Nanobody substitutions against a DUF4258 domain-containing protein

The site on this DUF4258 domain-containing protein from the DPANN group posed a mixed chemical problem. Aromatic and aliphatic side chains lay among glutamates, with a lysine and a histidine on a nearby helix, so a binder had to cover a greasy surface while accommodating the charges around it.

Target sequence: MYDLESCELQASKHFRNKYMKKWNWDYKDLRDALREANVEKVGKNKFEAFLKGKEGSKKVIFVFYPEFETIFAISGAEGD

Starting nanobody: EVQLVESGGGLVQAGGSLRLFCAASGFTNSNPSMAWLRQAPGKRREWVAYIRGDGRTFYADSVRDRFTISRDNAKNTVSLQMNSLKPEDTAIYFCAALSISSRYIYTVEDLFGHWGQGTQVTVSS

The predicted pose of the binder on its target:
């Protein structure tokens, strides 16, 4: 399992331009969100982070490569 | 347009050293994360060394303490110093840059959207 605080966070162009822009998130916001999220492993290196807030639910789809100590956010979703 | 061009490959005796270079151009940021990967005959391409935008470096177990990845920002190059070379290091070596546009990532190779053409390294006994 990853140690969120020691990981670098990276985001795909898709996640930055569609979800981070819409949510008005910078990388500190992304780290805070991943810290609070309910995270499910959905593949070998693939995870889904589920967040609930006042303005509805959000999901961050990410991959983690321990070899690089890096989390790569690749997509997201809104709602349930 | 992003371009990566590898150089420095060749034939070397076991125990010898070789330095590979990757000239990078066309990037909009100054410190893209970069990797060296290699493909030996009949094998899958494998990750060898990775340098993050913050300068931290990572290595596959098979090359740890023998290979060193480094970056020269003034020349926009990434290099791979390879010491104590073994015949098992024989492969085509590729320079690659992190660029994630796919919503599907199945292998570490999928993290890299830009690739050079490769340079051959042959280590003889």
């Amino acid at each position: 399992m990853y140690d969120l605080e020691s990981c670098e966070l990276q985001a795909s162009k898709h996640f930055r331009n569609k979800y981070m822009k819409k949510w008005n998130w910078d990388y500190k916001d992304l780290r805070d969100a991943l810290r609070e999220a309910n995270v499910e492993k959905v593949g070998k290196n693939k995870f889904e982070a589920f967040l609930k807030g006042k303005e509805g639910s959000k999901k961050v789809i990410f991959v983690f490569y321990p070899e690089f100590e890096t989390i790569f956010a690749i997509s997201g979703a809104e709602g349930d | 347009e992003v371009q990566l061009v590898e150089s420095g490959g060749g034939l070397v005796q076991a125990g010898g050293s070789l330095r590979l270079f990757c000239a990078a151009s066309g990037f909009t940021n100054s410190n893209p994360s970069m990797a060296w990967l290699r493909q030996a005959p009949g094998k899958r391409r494998e990750w060898v060394a990775y340098i993050r935008g913050d300068g931290r470096t990572f290595y596959a177990d098979s090359v740890r303490d023998r290979f060193t990845i480094s970056r020269d920002n003034a020349k926009n190059t990434v290099s791979l110093q390879m010491n104590s070379l073994k015949p098992e290091d024989t492969a085509i070596y590729f320079c690659a840059a992190l660029s994630i546009s796919s919503r599907y990532i199945y292998t570490v190779e999928d993290l890299f959207g830009h690739w050079g053409q490769g340079t051959q390294v042959t280590v003889s006994s």

All structures were modelled, so every effect on binding is a prediction rather than a measurement. Numbering runs sequentially along each chain and follows no antibody scheme.

At the start, the binder's framework Trp47 and CDR2 residues Tyr50 and Phe58 gathered around target Phe68, while Arg52 and Arg56 paired with target Glu8 and Glu69, respectively. From CDR3, Leu98, Ile100, Ile105, Val108 and Leu111 covered a surface that included target Val63, Tyr65 and Phe72. This design was the first lead, and substitutions were carried forward only when a variant improved on the current lead.

1. If tested, R103Y/L111W should come out behind the starting design. Binder Leu111 had nestled against target Tyr65, Phe68 and Phe72, while Arg103 only grazed target His14 and Ile74. The variant could not be placed reliably. Tryptophan may have been too bulky among those rings, though its effect was not isolated.

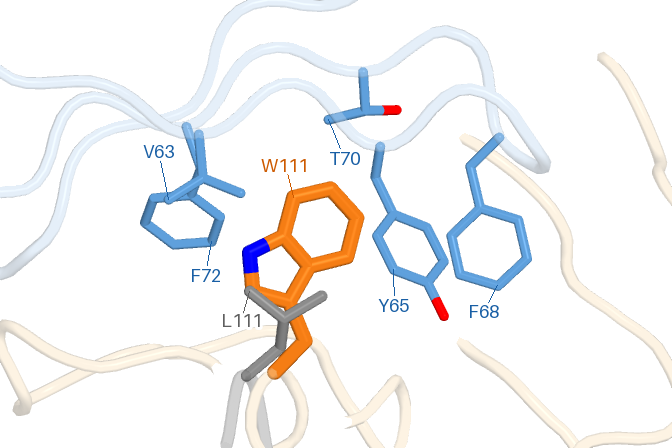
L111W with target Val63, Tyr65, Phe68, Thr70 and Phe72, showing the old side chain in gray, the new in orange and target residues in blue. Here and below, any dashes link polar atoms that lie close in one sampled model; the text counts only contacts that most of the models share.

2. The binder bearing R52F was predicted to underperform the current lead by a wide margin. Arg52 had lain against target Glu8, formed a salt bridge with it and hydrogen-bonded to the target backbone at Glu69. No dependable binding pose emerged, plausibly because phenylalanine supplies neither charge nor side-chain hydrogen bonds.

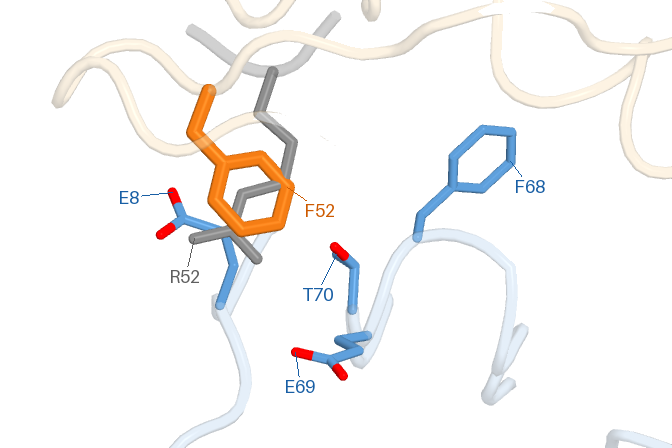
R52F with target Glu8, Phe68, Glu69 and Thr70.

3. In sum, R52Y/R56E was a large predicted setback. It removed the arginines paired with target Glu8 and Glu69, and the binding mode became uncertain. An acid facing target Glu69 probably added repulsion to the loss of attraction.

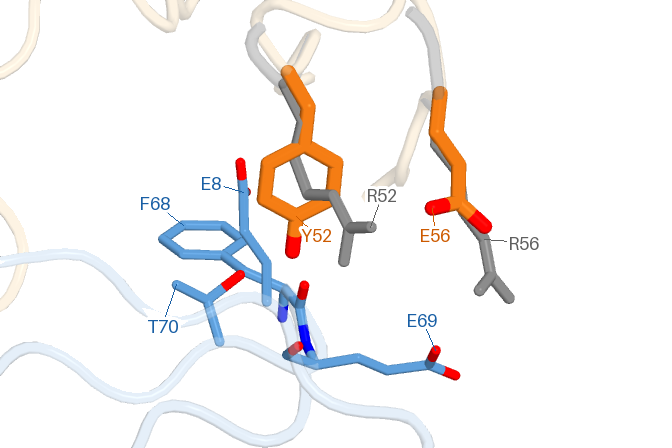
R52Y/R56E laid onto the earlier design's pose, with target Glu8, Phe68, Glu69 and Thr70.

4. Against the current lead, R52K/R56Y was computed to be weaker. Lysine kept the charge at binder position 52, but tyrosine could not replace Arg56's salt bridge to target Glu69. With no trustworthy pose, the new contacts were unknown, and either substitution could have been responsible.

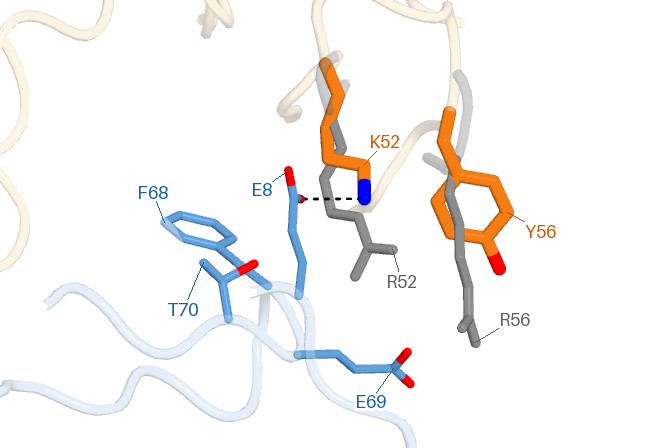
R52K/R56Y with target Glu8, Phe68, Glu69 and Thr70.

5. The modelled affinity conferred by L98H/I105M trailed that of the current lead. His98 retained leucine's contacts with target Gln10 and Phe72, but Met105 left target Val63 and Tyr65 for Phe72. Binder Ser33 and Tyr50 gained hydrogen bonds to target Glu8 as Arg52 lost its salt bridge. Those gains apparently did not repay the disturbed packing and charge pairing.

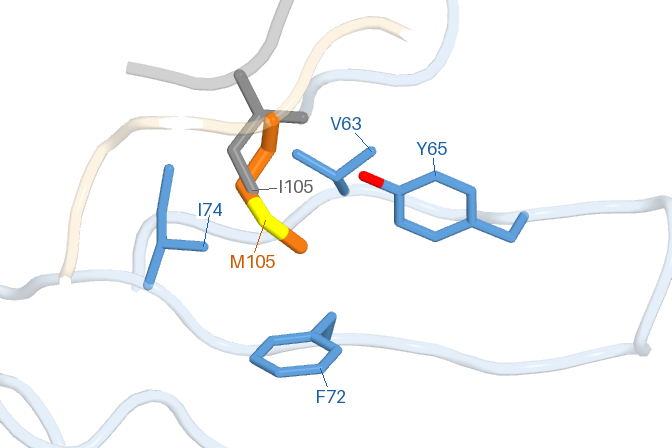
I105M with target Val63, Tyr65, Phe72 and Ile74.

6. Put to the test, R56K would be expected to finish ahead of the current lead. Lysine made the same salt bridge to target Glu69 that arginine had, so the contacts did not explain the gain. This variant became the lead.

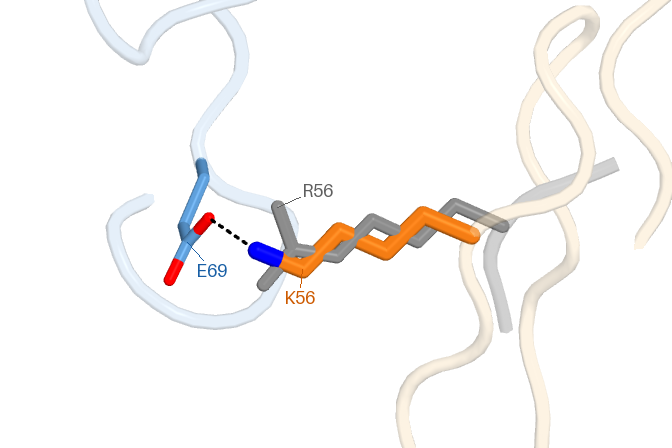
R56K with target Glu69.

7. The binder bearing Y50M/G53R underperformed the current lead in the modelling. Met50 still lay against target Phe68, and where Gly53 had only skimmed target Glu8, Arg53 formed a salt bridge and also reached target Gln10. Losing the aromatic ring or the glycine's backbone freedom may have cost more than these contacts returned.

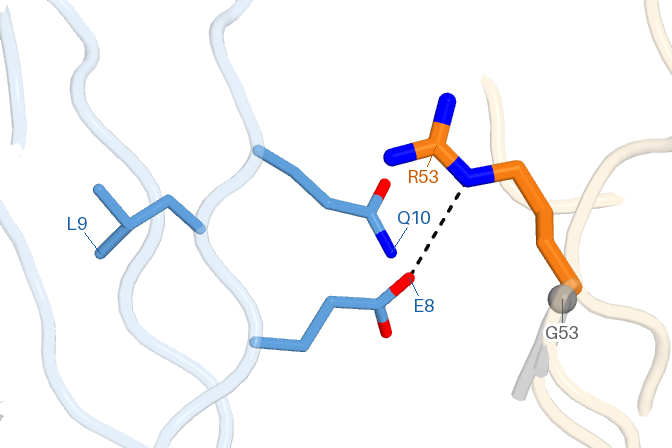
G53R with target Glu8, Leu9 and Gln10.

8. S33P/S101E amounted to a predicted improvement, and both substitutions were carried forward. Pro33 settled against target Gln10, which serine had scarcely reached, and Glu101 brushed target Lys13, where serine had lacked a steady partner. Target Glu8 gained a hydrogen bond from the binder's Gly53 backbone and lost its salt bridge to Arg52. A stiffer CDR1 or attraction to the lysine could have helped, but the two were not separated.

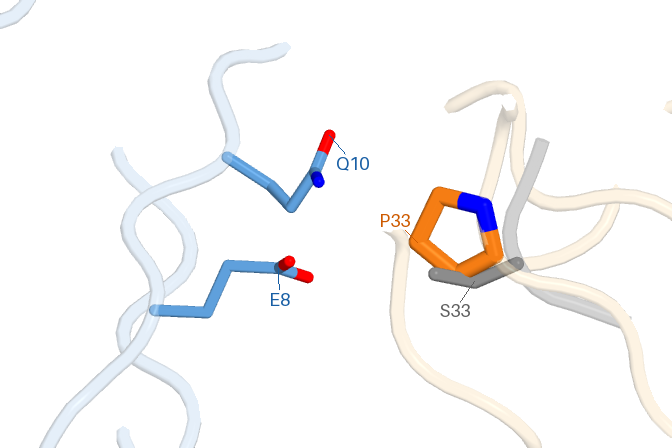
S33P with target Glu8 and Gln10.

9. Compared with the current lead, T107S was computed to be equivalent and was not kept. Threonine by now made only glancing contact with target Tyr65, as did serine, suggesting that the methyl group contributed little.

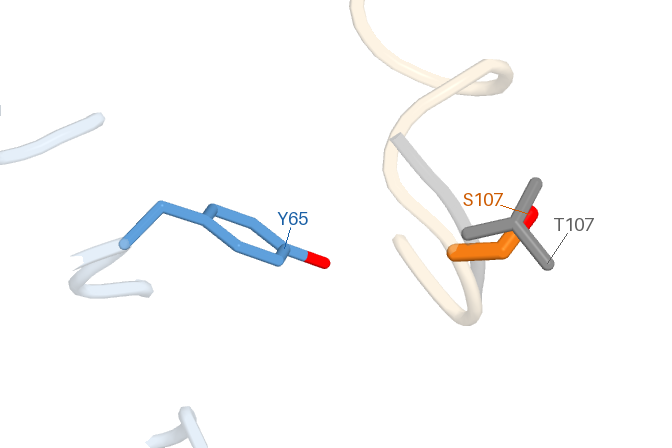
T107S with target Tyr65.

10. The predicted affinity with E101Y/R103S fell short of the current lead's. Tyr101 gave up glutamate's light contact with target Lys13 and found no stable replacement. Arg103 had been resting on target His14, whereas serine only grazed target Lys46 and Ile74. Either loss along the helix could have mattered.

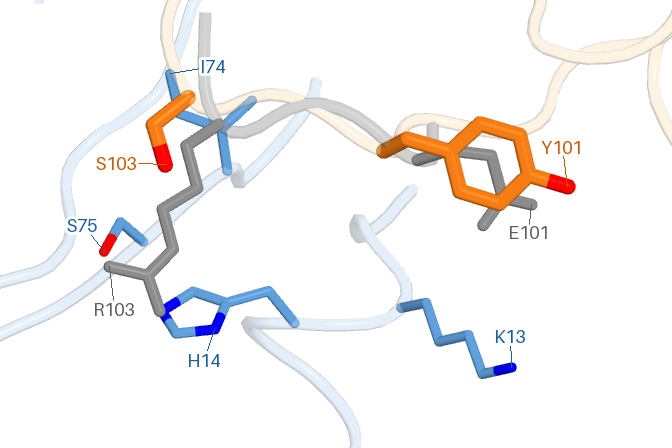
E101Y/R103S with target Lys13, His14, Ile74 and Ser75.

11. If tested, R52N/T107E should fall behind the current lead. Asn52 hydrogen-bonded to target Glu8 but lacked arginine's bonds to the target backbone at Ser6 and Glu69, probably for want of reach. Binder position 107 stayed marginal to target Tyr65. Backbone hydrogen bonds from binder Gly53 and Ile100 also disappeared, suggesting a wider loosening.

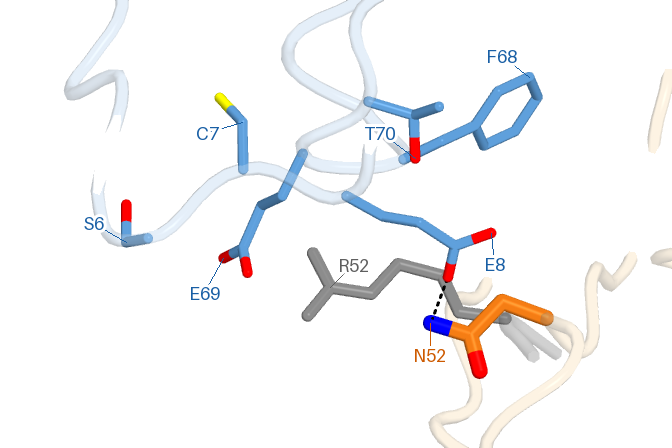
R52N with target Ser6, Cys7, Glu8, Phe68, Glu69 and Thr70.

12. The binder bearing I100V/L111D was predicted to underperform the current lead. The pose shifted, and Val100 lay against target Tyr65, Phe72 and Ile74, without isoleucine's contact with target Ser12 or backbone bond to target Lys13. Asp111 hydrogen-bonded to target Tyr65 but lost leucine's hold on target Phe68 and Phe72. A carboxylate is costly to strip of water and probably suited this aromatic patch poorly.

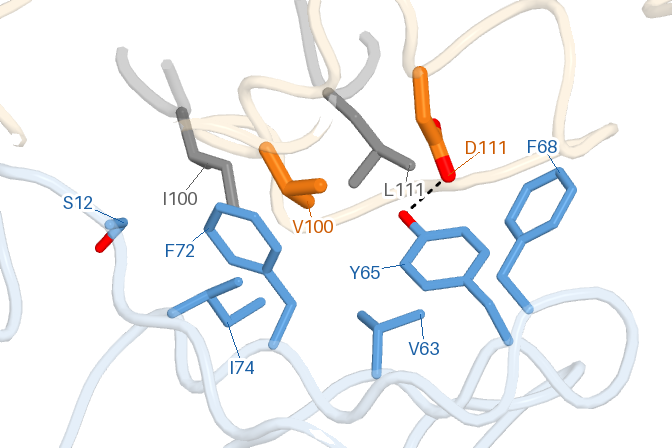
I100V/L111D with target Ser12, Val63, Tyr65, Phe68, Phe72 and Ile74.

13. Overall, S99D/R103S was a neutral change in the predictions and was set aside. Asp99 formed a salt bridge with target Lys13 where serine had made no lasting contact. Ser103 barely reached target His14, and binder Ile105 slipped off target Tyr65. Gain and loss may have cancelled, or both may have been small.

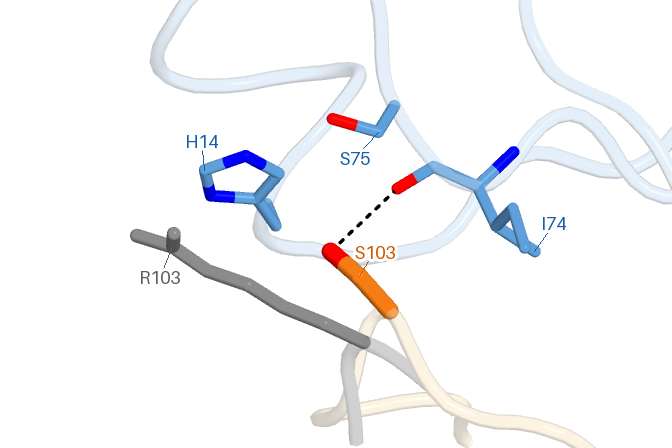
R103S with target His14, Ile74 and Ser75.

14. Relative to the current lead, R52K/F58T was modelled as weaker. Lys52 dropped arginine's bonds to the target backbone and took over the salt bridge to target Glu69 from binder Lys56. Thr58 hydrogen-bonded to the backbone of target Glu67 but lost phenylalanine's contact with target Phe68. The new polar contacts seemed poor compensation for the guanidinium group and the ring together.

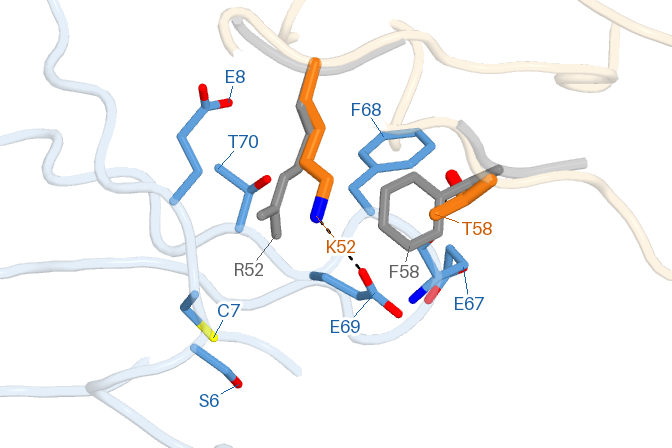
R52K/F58T with target Ser6, Glu8, Glu67, Phe68 and Glu69.

15. The computed affinity conferred by K56T roughly equalled that of the current lead, so Lys56 stayed. Threonine lost the salt bridge to target Glu69, but binder Arg52 regained one with target Glu8 and added a hydrogen bond to the backbone of target Phe68. Binder Asp54 also no longer sat close to the like charge of target Glu8. This rearrangement may have absorbed the loss.

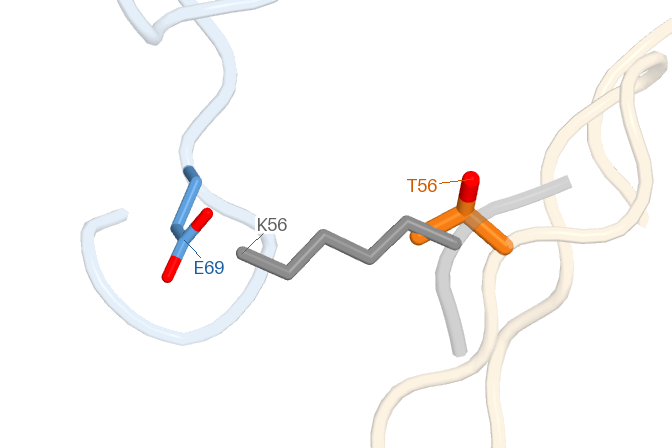
K56T with target Glu69.

16. In a test, G53N/L111S would be expected to finish far behind the current lead. Asn53 preserved glycine's backbone bond to target Glu8. Ser111 hydrogen-bonded to target Tyr65 but no longer reached target Phe68 or Phe72, and the packing of binder Phe58, Leu98 and Ile100 changed. Loss of leucine's nonpolar bulk was the likelier cause, although replacing the glycine could have contributed.

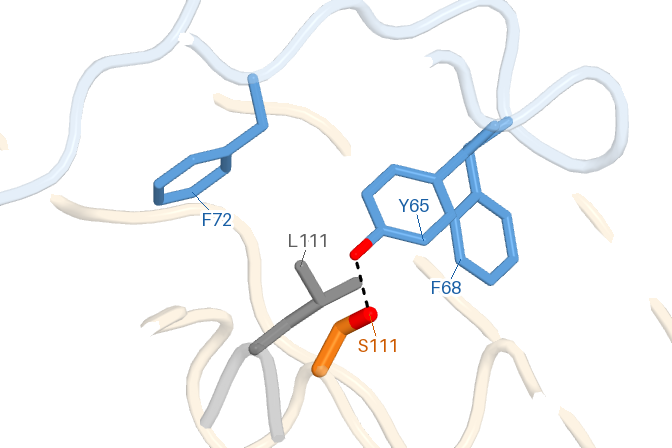
L111S with target Tyr65, Phe68 and Phe72.

17. The binder bearing P32I/I105V outperformed the current lead in the predictions and replaced it. Neither proline nor isoleucine at binder position 32 steadily touched the target, and Val105 kept isoleucine's contacts with target Val63 and Tyr65. The contacts therefore left the gain unexplained, and neither substitution could be credited alone.

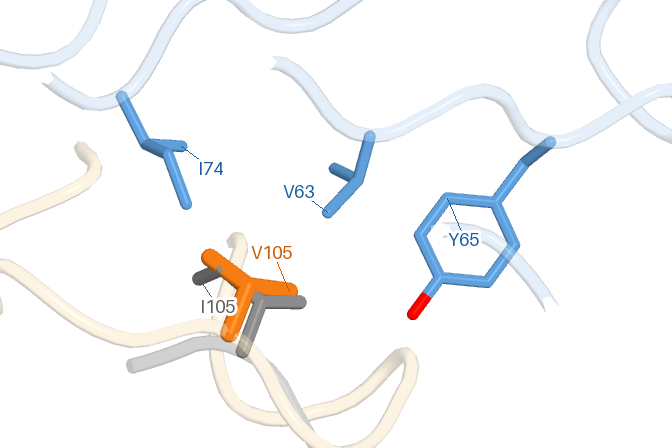
I105V with target Val63, Tyr65 and Ile74.

18. F58I came out as a predicted setback. Phe58 had spanned target Glu67, Phe68 and Glu69, whereas isoleucine touched only the middle residue. Hydrophobicity alone seemed insufficient here, with a broad, flat ring better able to cover the loop.

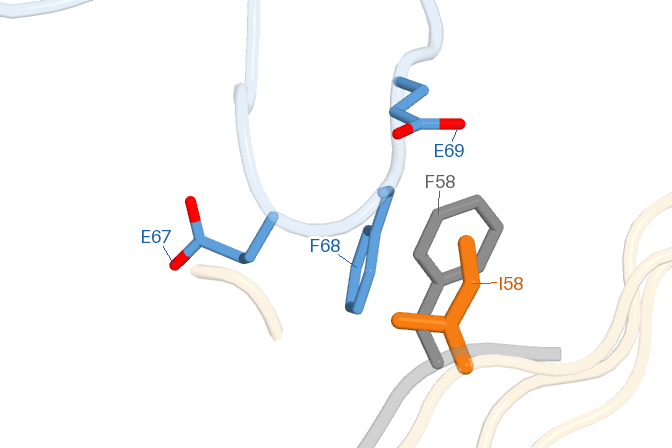
F58I with target Glu67, Phe68 and Glu69.

19. Set against the current lead, L98S was computed to be weaker. Leu98 had rested on target Gln10 and Phe72, but serine only brushed the latter. The salt bridge that binder Glu101 by then made with target Lys13 was also lost. The small polar side chain probably left a gap in the interface.

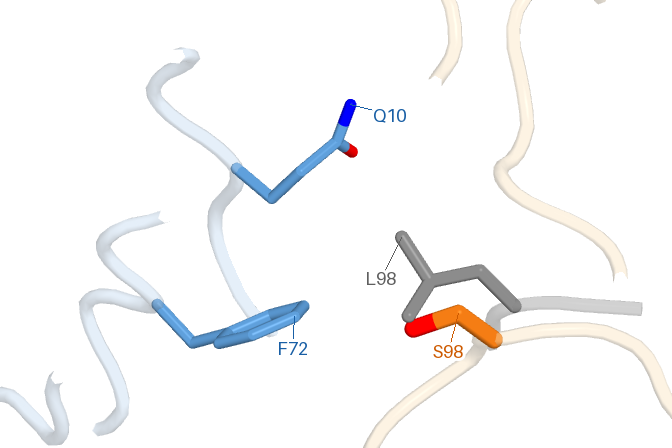
L98S with target Gln10 and Phe72.

The best design was variant 17, which carried P32I/S33P/R56K/S101E/I105V. It had a confidently modelled interface and was predicted to bind far better than the starting nanobody.

Final sequence: EVQLVESGGGLVQAGGSLRLFCAASGFTNSNIPMAWLRQAPGKRREWVAYIRGDGKTFYADSVRDRFTISRDNAKNTVSLQMNSLKPEDTAIYFCAALSIESRYVYTVEDLFGHWGQGTQVTVSS

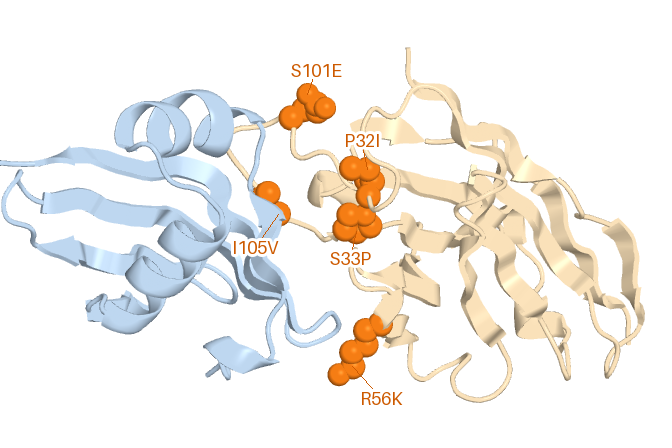
The final complex, with the target in pale blue, the binder in pale orange and side chains that differ from the start as orange spheres.

Against this target, the predictions favored nonpolar cover for the aromatic patch of Tyr65, Phe68 and Phe72. Binder Trp47, Tyr50, Phe58, Leu98, Ile100, Val105, Val108 and Leu111 supplied it. Single substitutions supported an aromatic ring at 58 and a leucine-sized side chain at 98. Every variant that replaced Leu111 fared worse, although each carried a second change.

At the acidic edge, the predictions favored binder Arg52, whose long side chain could hydrogen-bond to the target backbone even without a salt bridge. All variants lacking it fell behind, including those with lysine. At binder position 56, lysine was preferred to arginine, yet threonine did about as well as lysine, so that charge appeared dispensable. Pro33 with Glu101, facing target Gln10 and Lys13, was favored as a pair, as was Ile32 with Val105, while position 107 tolerated serine.

The predictions argued against replacing Arg52, removing the ring at 58, or putting small polar, charged or oversized side chains at 111. They also gave no reason to trade packing for an extra hydrogen bond or salt bridge, since variants that gained such bonds while losing nonpolar cover repeatedly failed to improve.